# A nanobody interface with a DUF3343 domain

The target is a DUF3343 domain-containing protein from Dethiosulfovibrio.

Target sequence: MSEKAYALFQTQSDAQRLHRVLREREISHDVSPTPRDLSRSCGMALRFSITEVTAVSRIAESIKVPIEIAKSPDPPRLGKSSSINVPV

Starting nanobody, numbered sequentially along the chain: QVQLQESGGGLVQPGGSLRLSCAASGSTSGFLQMGWYRQTPGNQRELVATIYDNGITKYADSLKGRFTISRENAENTVYLQMNSLKPEDTAIYYCKYRKLEPGAGIANYWGQGTQVTVSS

Predicted starting complex, target first:
């Protein structure tokens, strides 16, 4: 299993913009809840292999979407079930 | 455009070794990944080994331990060291180069291939 990275966003709109572009460019990733409880307005993150960090970061830069990269080994399973569409 | 030149293929006996080289030239900025794929007649290309811009390597499970991919530091050349070769390794080996293009596009480039034949 490869290590995972997360792109974290200031807004859900930014997350959705990058998500769309990554899908159009066929960059493998998942929509994921933000892995930690950070003080952010949006809990939407993008999760991808650490091997894609450069591609994702450069694409985000080119479309002017600010991101923060969080790198960690596969996060522990917490057993908590949550919907991706948590009420905004 | 990226041009890829593979070399190092040939005929070798079972148990032998070969080292493949792939040199990339042209518009090589935006490097993401280089690797080797192989193909036998009538089949799709299959991954052999790949190395990413951050140095992580990945191998096809069936080849793990016999083949080693490496990349020269700050260079556009990758090598595939192939040890303990078996007849089933006979294939055309293709180099692949993946890069980020201007405007956030992803491009993949392929070499013309080098034949590896493992036969007594």
């Amino acid at each position: 299993m490869s290590e995972k990275a997360y792109a974290l966003f200031q807004t859900q709109s930014d997350a959705q913009r990058l998500h769309r572009v990554l899908r159009e460019r066929e960059i493998s990733h998942d929509v994921s809840p933000t892995p930690r409880d950070l003080s952010r307005s949006c809990g939407m993150a993008l999760r991808f292999s650490i091997t894609e960090v450069t591609a994702v970061s450069r694409i985000a830069e080119s479309i002017k979407v600010p991101i923060e990269i969080a790198k960690s080994p596969d996060p522990p399973r917490l057993g908590k079930s949550s919907s991706i569409n948590v009420p905004v | 455009q990226v041009q890829l030149q593979e070399s190092g293929g040939g005929l070798v006996q079972p148990g032998g070794s070969l080292r493949l080289s792939c040199a990339a030239s042209g518009s090589t900025s935006g490097f993401l990944q280089m690797g080797w794929y192989r193909q036998t007649p009538g089949n799709q290309r299959e991954l052999v080994a790949t190395i990413y811009d951050n140095g992580i390597t990945k191998y096809a499970d069936s080849l793990k331990g016999r083949f080693t991919i490496s990349r020269e530091n700050a260079e556009n050349t990758v090598y595939l060291q192939m040890n303990s070769l078996k007849p089933e390794d006979t294939a055309i080996y293709y180099c692949k180069y993946r890069k980020l293009e201007p405007g956030a596009g992803i491009a993949n480039y392929w070499g013309q291939g080098t034949q590896v034949t493992v036969s007594s």

All structures and outcomes described here come from computational prediction of the interface, not from measurement.

## The CDR3 tip and the CDR2 contacts

The first step made Ala104Val in the nanobody's CDR3. The alanine had rested against target Ile59 and hydrogen-bonded through its backbone to target Arg25. In a word, the prediction was worse. The variant could not be placed reliably, and the starting sequence remained the working design. A branched side chain may have been hard to accommodate with the surrounding loop as it stood.

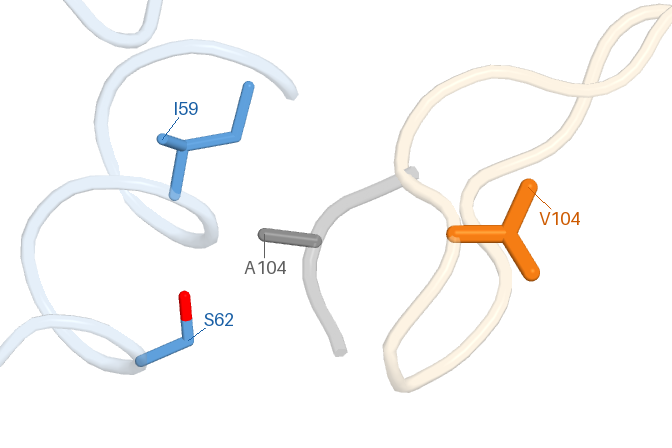
Ala104Val overlaid on the earlier pose near target Ile59 and Ser62, with the old side chain gray, the new one orange and target residues blue. These views use one predicted model apiece and draw its polar contacts as dashes; only those that persist from model to model count as bonds in the text.

The second step combined Tyr52Pro and Ile56Gln in CDR2 with Gly103Asp in CDR3. Tyr52 had lain against target Thr51, Ile56 had contacted target Ile50 and Thr51, and Gly103 had grazed target Arg25. The mutations were predicted to compromise affinity and were dropped. No dependable binding geometry emerged. Losing nonpolar cover over target Thr51 is one plausible cause.

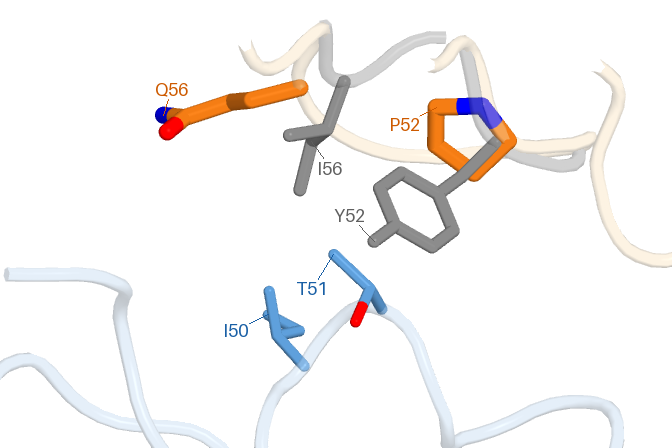
Ile56Gln and Tyr52Pro overlaid on the earlier pose beside target Ile50 and Thr51.

Next came Tyr52Gln and Arg98Lys, replacing the ring against target Thr51 and the CDR3 arginine that formed a salt bridge with target Glu52. Owing to this pair, the modelled complex weakened, so neither was kept. Its arrangement was uncertain. Lysine retains the charge but lacks arginine's reach and broad hydrogen-bonding head, although the missing ring could equally have been responsible.

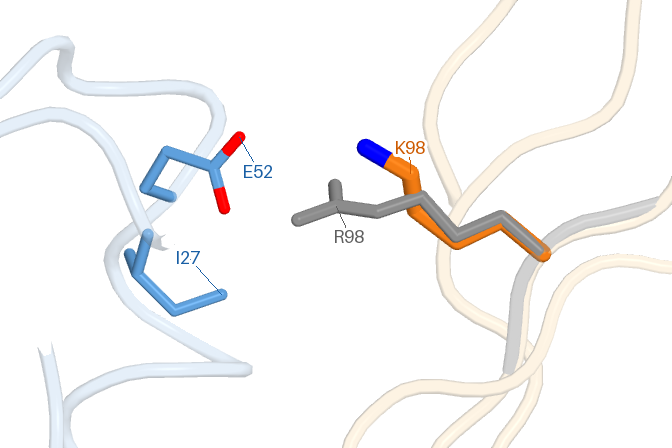
Arg98Lys overlaid on the earlier pose with target Ile27 and Glu52.

The fourth step introduced Asn54Gln in CDR2 and Gly105Phe in CDR3. Asn54 had hydrogen-bonded to the backbone of target Ile50, while Gly105 had only brushed target Arg25. Carrying both, the complex was predicted to be more stable, and this became the working design. Gln54 preserved the hydrogen bond, and Phe105 settled against target Arg25. An aromatic ring suits arginine's flat head and aliphatic stem, but the longer amide may also have contributed.

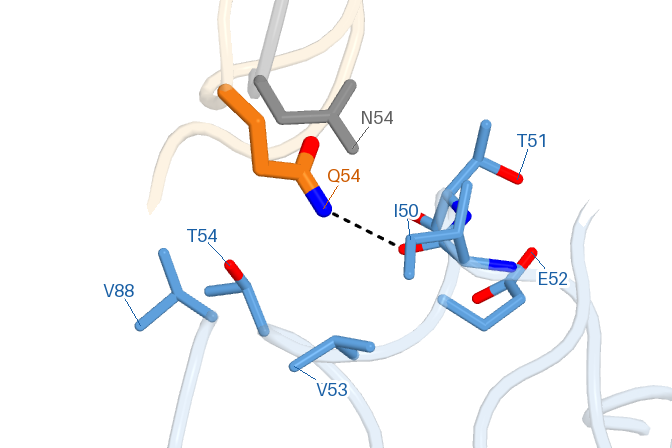
Asn54Gln among target Ile50, Thr51, Glu52, Val53, Thr54 and Val88.

## CDR1 and its neighboring loops

Leu32Ile in CDR1 was then paired with Lys58Arg in CDR2. Leu32 had sat against Thr54 and Ala55 on a target helix, whereas the nanobody's Lys58 had no lasting contact. The predicted result, in brief, was far worse, and both were discarded. The model offered no trustworthy pose. Isoleucine branches closer to the backbone than leucine and may have fitted the helix poorly, though it was not tested alone.

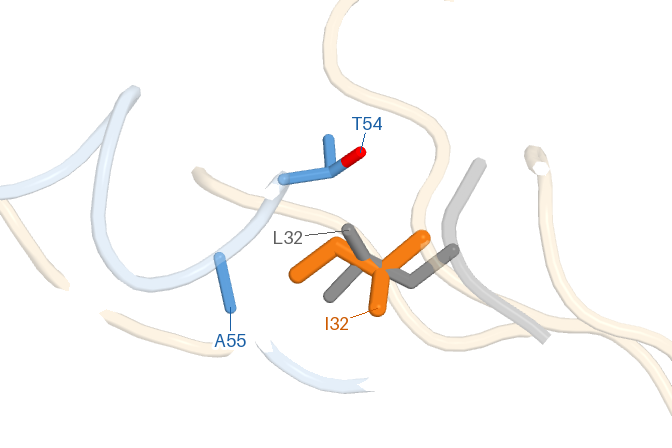
Leu32Ile beside target Thr54 and Ala55.

The sixth step made Gly30Ser, Ile56Ala and Ala104Gly. In the working design, Gly30 had skimmed target Arg58, Ile56 had leaned on target Thr51, and Ala104 had retained its contacts with target Arg25 and Ile59. These mutations severely compromised predicted affinity and were set aside. The binding mode was unresolved. Trimming positions 56 and 104 removed nonpolar surface from separate patches, which may have left too little to seat the nanobody.

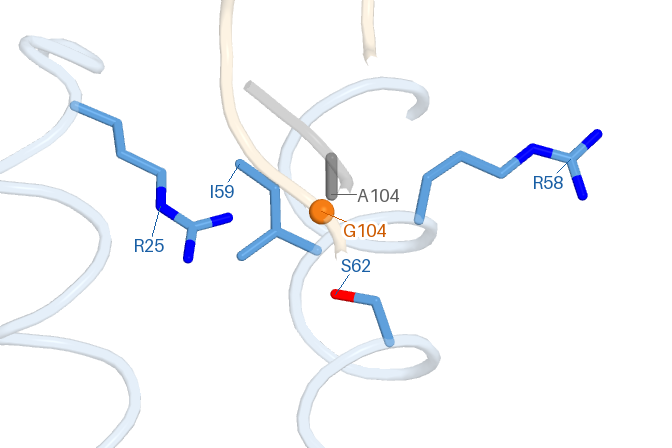
Ala104Gly near target Arg25, Arg58, Ile59 and Ser62.

Tyr52Glu, Ile56Thr and Ala104Ile followed, altering the nanobody residues against target Thr51 and the alanine next to target Arg25 and Ile59. With these mutations, the computed complex weakened greatly, and the working design stood. No convincing placement was found. Making the cover over target Thr51 smaller and more polar could explain this, as could crowding at position 104.

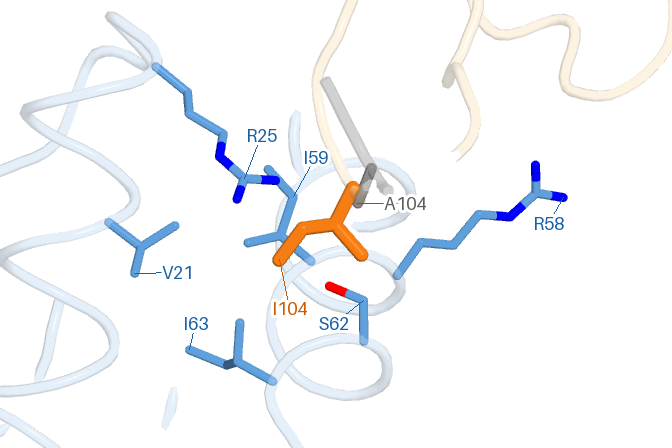
Ala104Ile overlaid on the earlier pose among target Val21, Arg25, Arg58, Ile59, Ser62 and Ile63.

The eighth step tested Leu100Phe alone, at a CDR3 position where leucine had lain along target Arg58. Carrying the ring, the complex appeared less stable in the prediction, and the leucine stayed. The variant's position on the target was uncertain. Phenylalanine is larger and less adaptable than leucine, and this version of the loop may not have presented it at a useful angle.

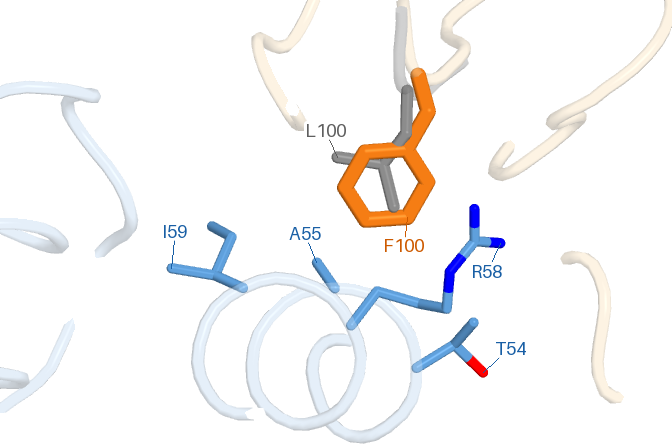
Leu100Phe near target Thr54, Ala55, Arg58 and Ile59.

The ninth step brought together Phe31Trp, Leu32Tyr and Gly103Asn. Phe31 had made glancing contact with target Arg58, Leu32 had covered target Thr54 and Ala55, and the Gly103 backbone had by now formed a hydrogen bond with target Arg25. Put briefly, the forecast was much worse, and none was retained. No reliable complex was modelled. Enlarging adjacent CDR1 residues may have crowded the helix, or asparagine may have disturbed the CDR3 turn.

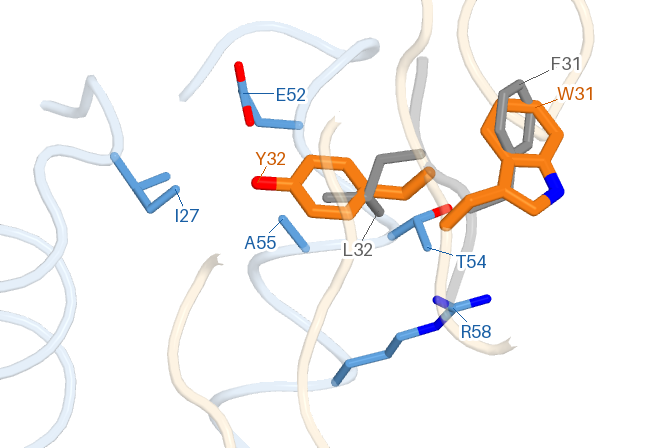
Leu32Tyr and Phe31Trp with target Ile27, Glu52, Thr54, Ala55 and Arg58.

## Around target Arg25, Arg58 and Ile59

The tenth step combined Leu100Phe, Gly103Pro and Ala104Val. Leu100 had contacted target Arg58, the backbones of Gly103 and Ala104 had hydrogen-bonded to target Arg25, and Ala104 had also touched target Ile59. The mutations boosted predicted affinity, and all three entered the working design. Phe100 now lay across target Arg58 and Ile59, the Pro103 backbone hydrogen-bonded to target Ser62, and Val104 nestled against target Val21, Arg25 and Ile59.

Leu100Phe and Ala104Val had each been unfavorable alone, so their value depended on context. Proline restricts the backbone and may have shaped the loop so that both larger side chains could reach nonpolar surface. Its contribution was not isolated, however.

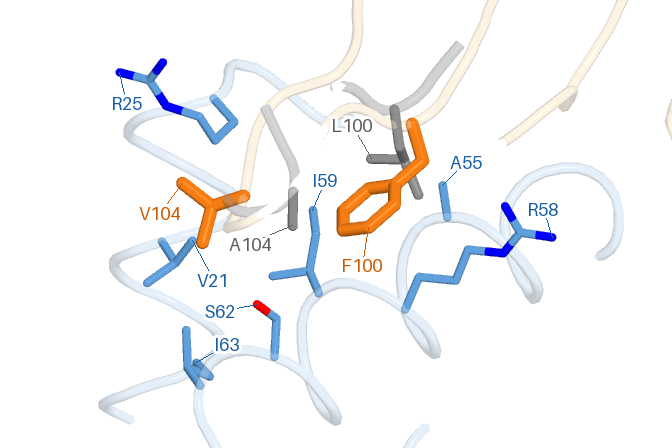
Ala104Val and Leu100Phe among target Val21, Arg25, Ala55, Arg58, Ile59, Ser62 and Ile63.

Gln54Asn, Pro103Gly and Val104Met came next. They replaced the glutamine bonded to the target Ile50 backbone, the proline bonded to target Ser62, and the valine against target Val21, Arg25 and Ile59. Owing to these changes, the predicted complex weakened sharply, and they were abandoned. Asn54 only grazed target Ile50, and Gly103 and Met104 made scant contact with target Arg25. Phe105 gained contacts with target Val21, Ile59 and Ile63, suggesting a rearranged loop whose new packing did not repay the losses.

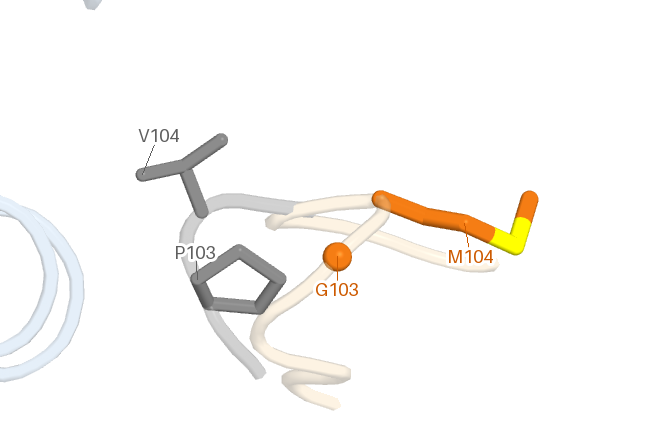
Val104Met and Pro103Gly, with the earlier nanobody overlaid on the new pose and no target residue close enough to draw.

The twelfth step paired Leu32Tyr with Phe100Val. Leu32 had rested on target Thr54 and Ala55, and Phe100 on target Arg58 and Ile59. Carrying this pair, the complex was computed to be far less stable, leaving the working design unchanged. The pose could not be established. Tyrosine may have been too bulky for one part of the helix, or valine too short for the other.

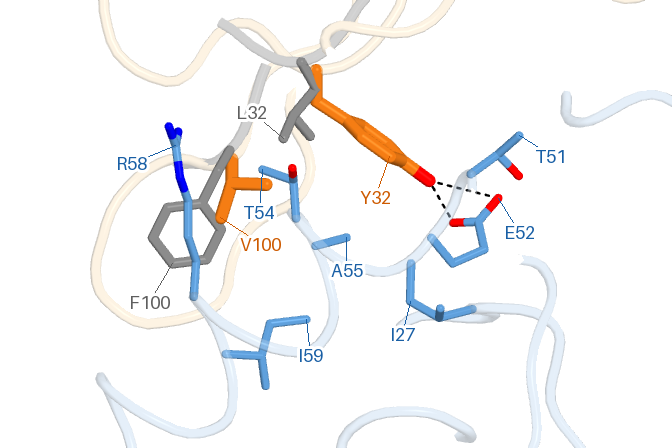
Leu32Tyr and Phe100Val with target Ile27, Thr51, Glu52, Thr54, Ala55, Arg58 and Ile59.

Phe100Ile was then made alone, again replacing the ring across target Arg58 and Ile59. The prediction could be summed up as far worse, and phenylalanine was retained. Ile100 still touched target Arg58 but no longer reached target Ile59. The smaller, branched side chain apparently covered less of the helix.

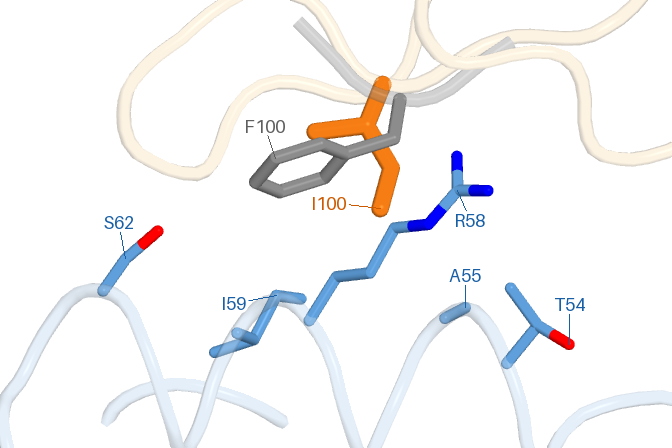
Phe100Ile near target Thr54, Ala55, Arg58, Ile59 and Ser62.

The fourteenth step made Pro103Gly and Val104Leu, altering the residue bonded to target Ser62 and its neighbor against target Val21, Arg25 and Ile59. The mutations compromised expected affinity and were not carried forward. Gly103 merely brushed target Arg25, while Leu104 hydrogen-bonded to it through the backbone but lost valine's packing. A more flexible turn or a longer side chain may have drawn the tip away from the nonpolar patch.

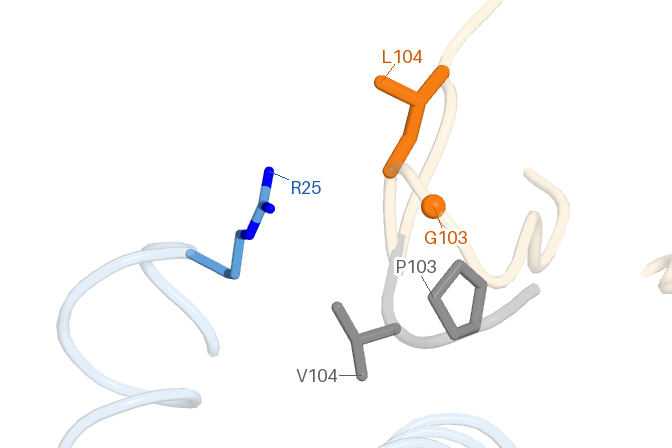
Val104Leu and Pro103Gly beside target Arg25, with the earlier nanobody overlaid on the new pose.

Phe100Leu next returned the starting residue to the position facing target Arg58 and Ile59. Owing to this single mutation, the modelled complex weakened greatly, and the ring stayed. Leu100 touched the same target residues, so the contacts alone did not explain the loss. A broad, flat ring may have fitted them more closely. The preference seen in the eighth step had reversed now that Pro103 and Val104 were present.

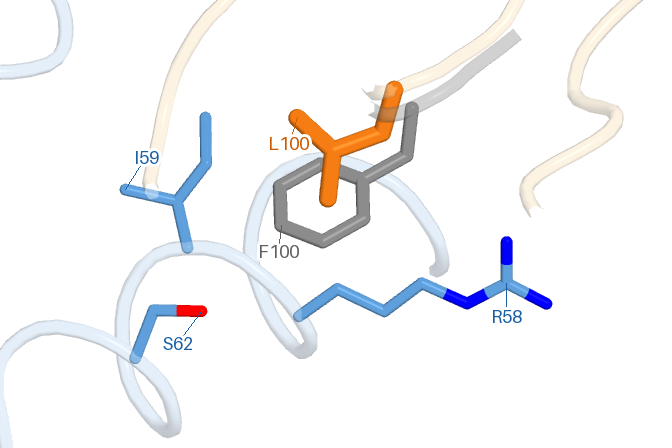
Phe100Leu beside target Arg58, Ile59 and Ser62.

## The flanks of the interface

The sixteenth step combined Leu32Phe and Gln54Asn. Leu32 had contacted target Thr54 and Ala55, and Gln54 had hydrogen-bonded to the target Ile50 backbone. Carrying both, the complex appeared much less stable in the model, and the pair was rejected. No dependable pose was obtained. The ring may have crowded the helix, or the shorter amide, which had made the bond in the starting design, may have reached less well in this one.

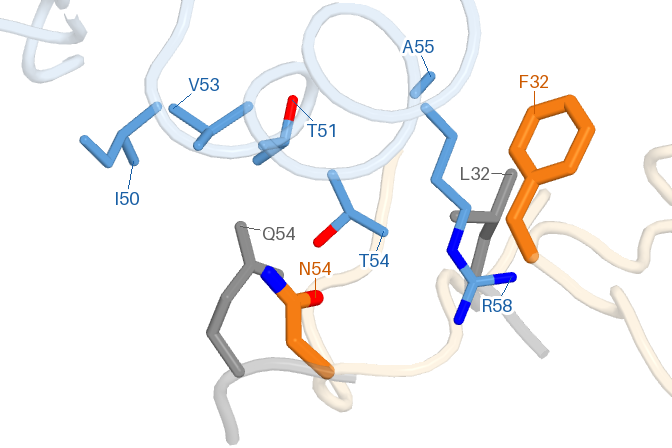
Leu32Phe and Gln54Asn with target Ile50, Thr51, Val53, Thr54, Ala55 and Arg58.

Ala107Pro then changed a CDR3 residue that had no persistent contact with the target. In a word, the prediction was better, and the variant became the working design. Pro107 made no steady contact either, but the neighboring Ile106 gained one with target Ala55. The benefit was therefore probably indirect, with proline constraining the backbone and positioning its neighbor.

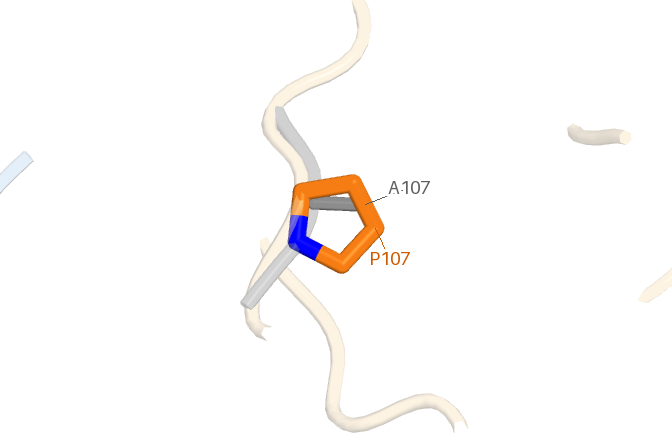
Ala107Pro, with the earlier nanobody overlaid on the new pose and no target residue close enough to draw.

The eighteenth step made Tyr59Trp in CDR2 and Ile106Pro in CDR3. Tyr59 had no regular target contact, whereas Ile106 had fitted against target Ile27, Ala55 and Ile59. The mutations severely compromised predicted affinity, and neither was kept. The variant could not be positioned with confidence. Proline here removed a well-engaged hydrophobic side chain and may have distorted the loop, although an effect of the tryptophan could not be excluded.

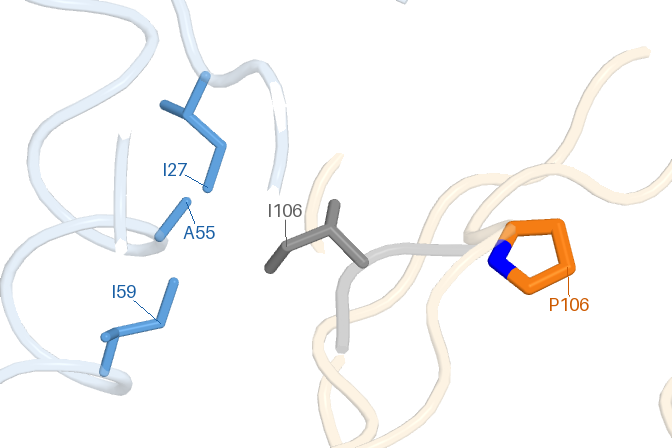
Ile106Pro overlaid on the earlier pose near target Ile27, Ala55 and Ile59.

## The whole interface

The best design overall came from the seventeenth step and carried Asn54Gln, Leu100Phe, Gly103Pro, Ala104Val, Gly105Phe and Ala107Pro. It was predicted to bind far better than the starting nanobody, with a confidently modelled interface.

Final sequence: QVQLQESGGGLVQPGGSLRLSCAASGSTSGFLQMGWYRQTPGNQRELVATIYDQGITKYADSLKGRFTISRENAENTVYLQMNSLKPEDTAIYYCKYRKFEPPVFIPNYWGQGTQVTVSS

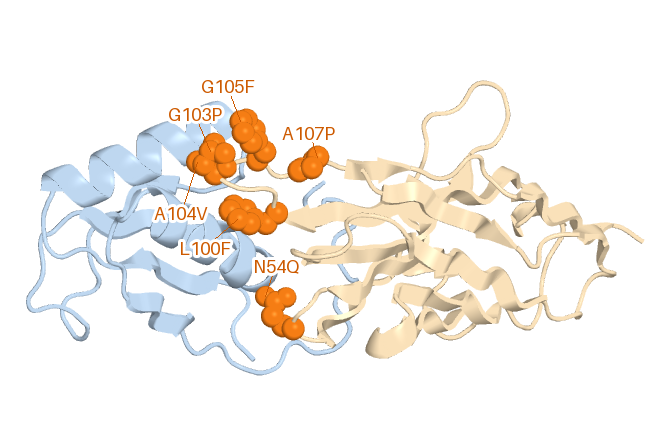
The whole final complex, with the target pale blue, the nanobody pale orange and the side chains that differ from the start shown as orange spheres.

The predictions favored a shaped, hydrophobic CDR3 against the target's helices. This meant an aromatic Phe100 across target Arg58 and Ile59, a compact Val104 against target Val21 and Arg25, Phe105 along target Arg25, and Ile106 against target Ile27, Ala55 and Ile59. Pro103, whose backbone bonded to target Ser62, and Pro107 probably held this surface in place.

Elsewhere, the favored design kept Leu32 on target Thr54 and Ala55, and Tyr52 and Ile56 over target Thr51. Its polar anchors were Asp53 to target Thr54, Gln54 to the target Ile50 backbone, Lys96 to the target Val88 backbone, and the Arg98 salt bridge to target Glu52. Most of these positions were varied only in combination, and Asp53 and Lys96 not at all, so their individual requirements are less certain.

In the reshaped loop, the predictions disfavored aliphatic replacements for Phe100, and glycine at 103 together with a longer residue at 104. Combinations that replaced Leu32, Tyr52, Ile56 or Ile106 also fared poorly. Above all, they favored treating nanobody positions 100, 103 and 104 as a unit, since side chains that cost predicted affinity alone belonged to the best design when the loop changed with them.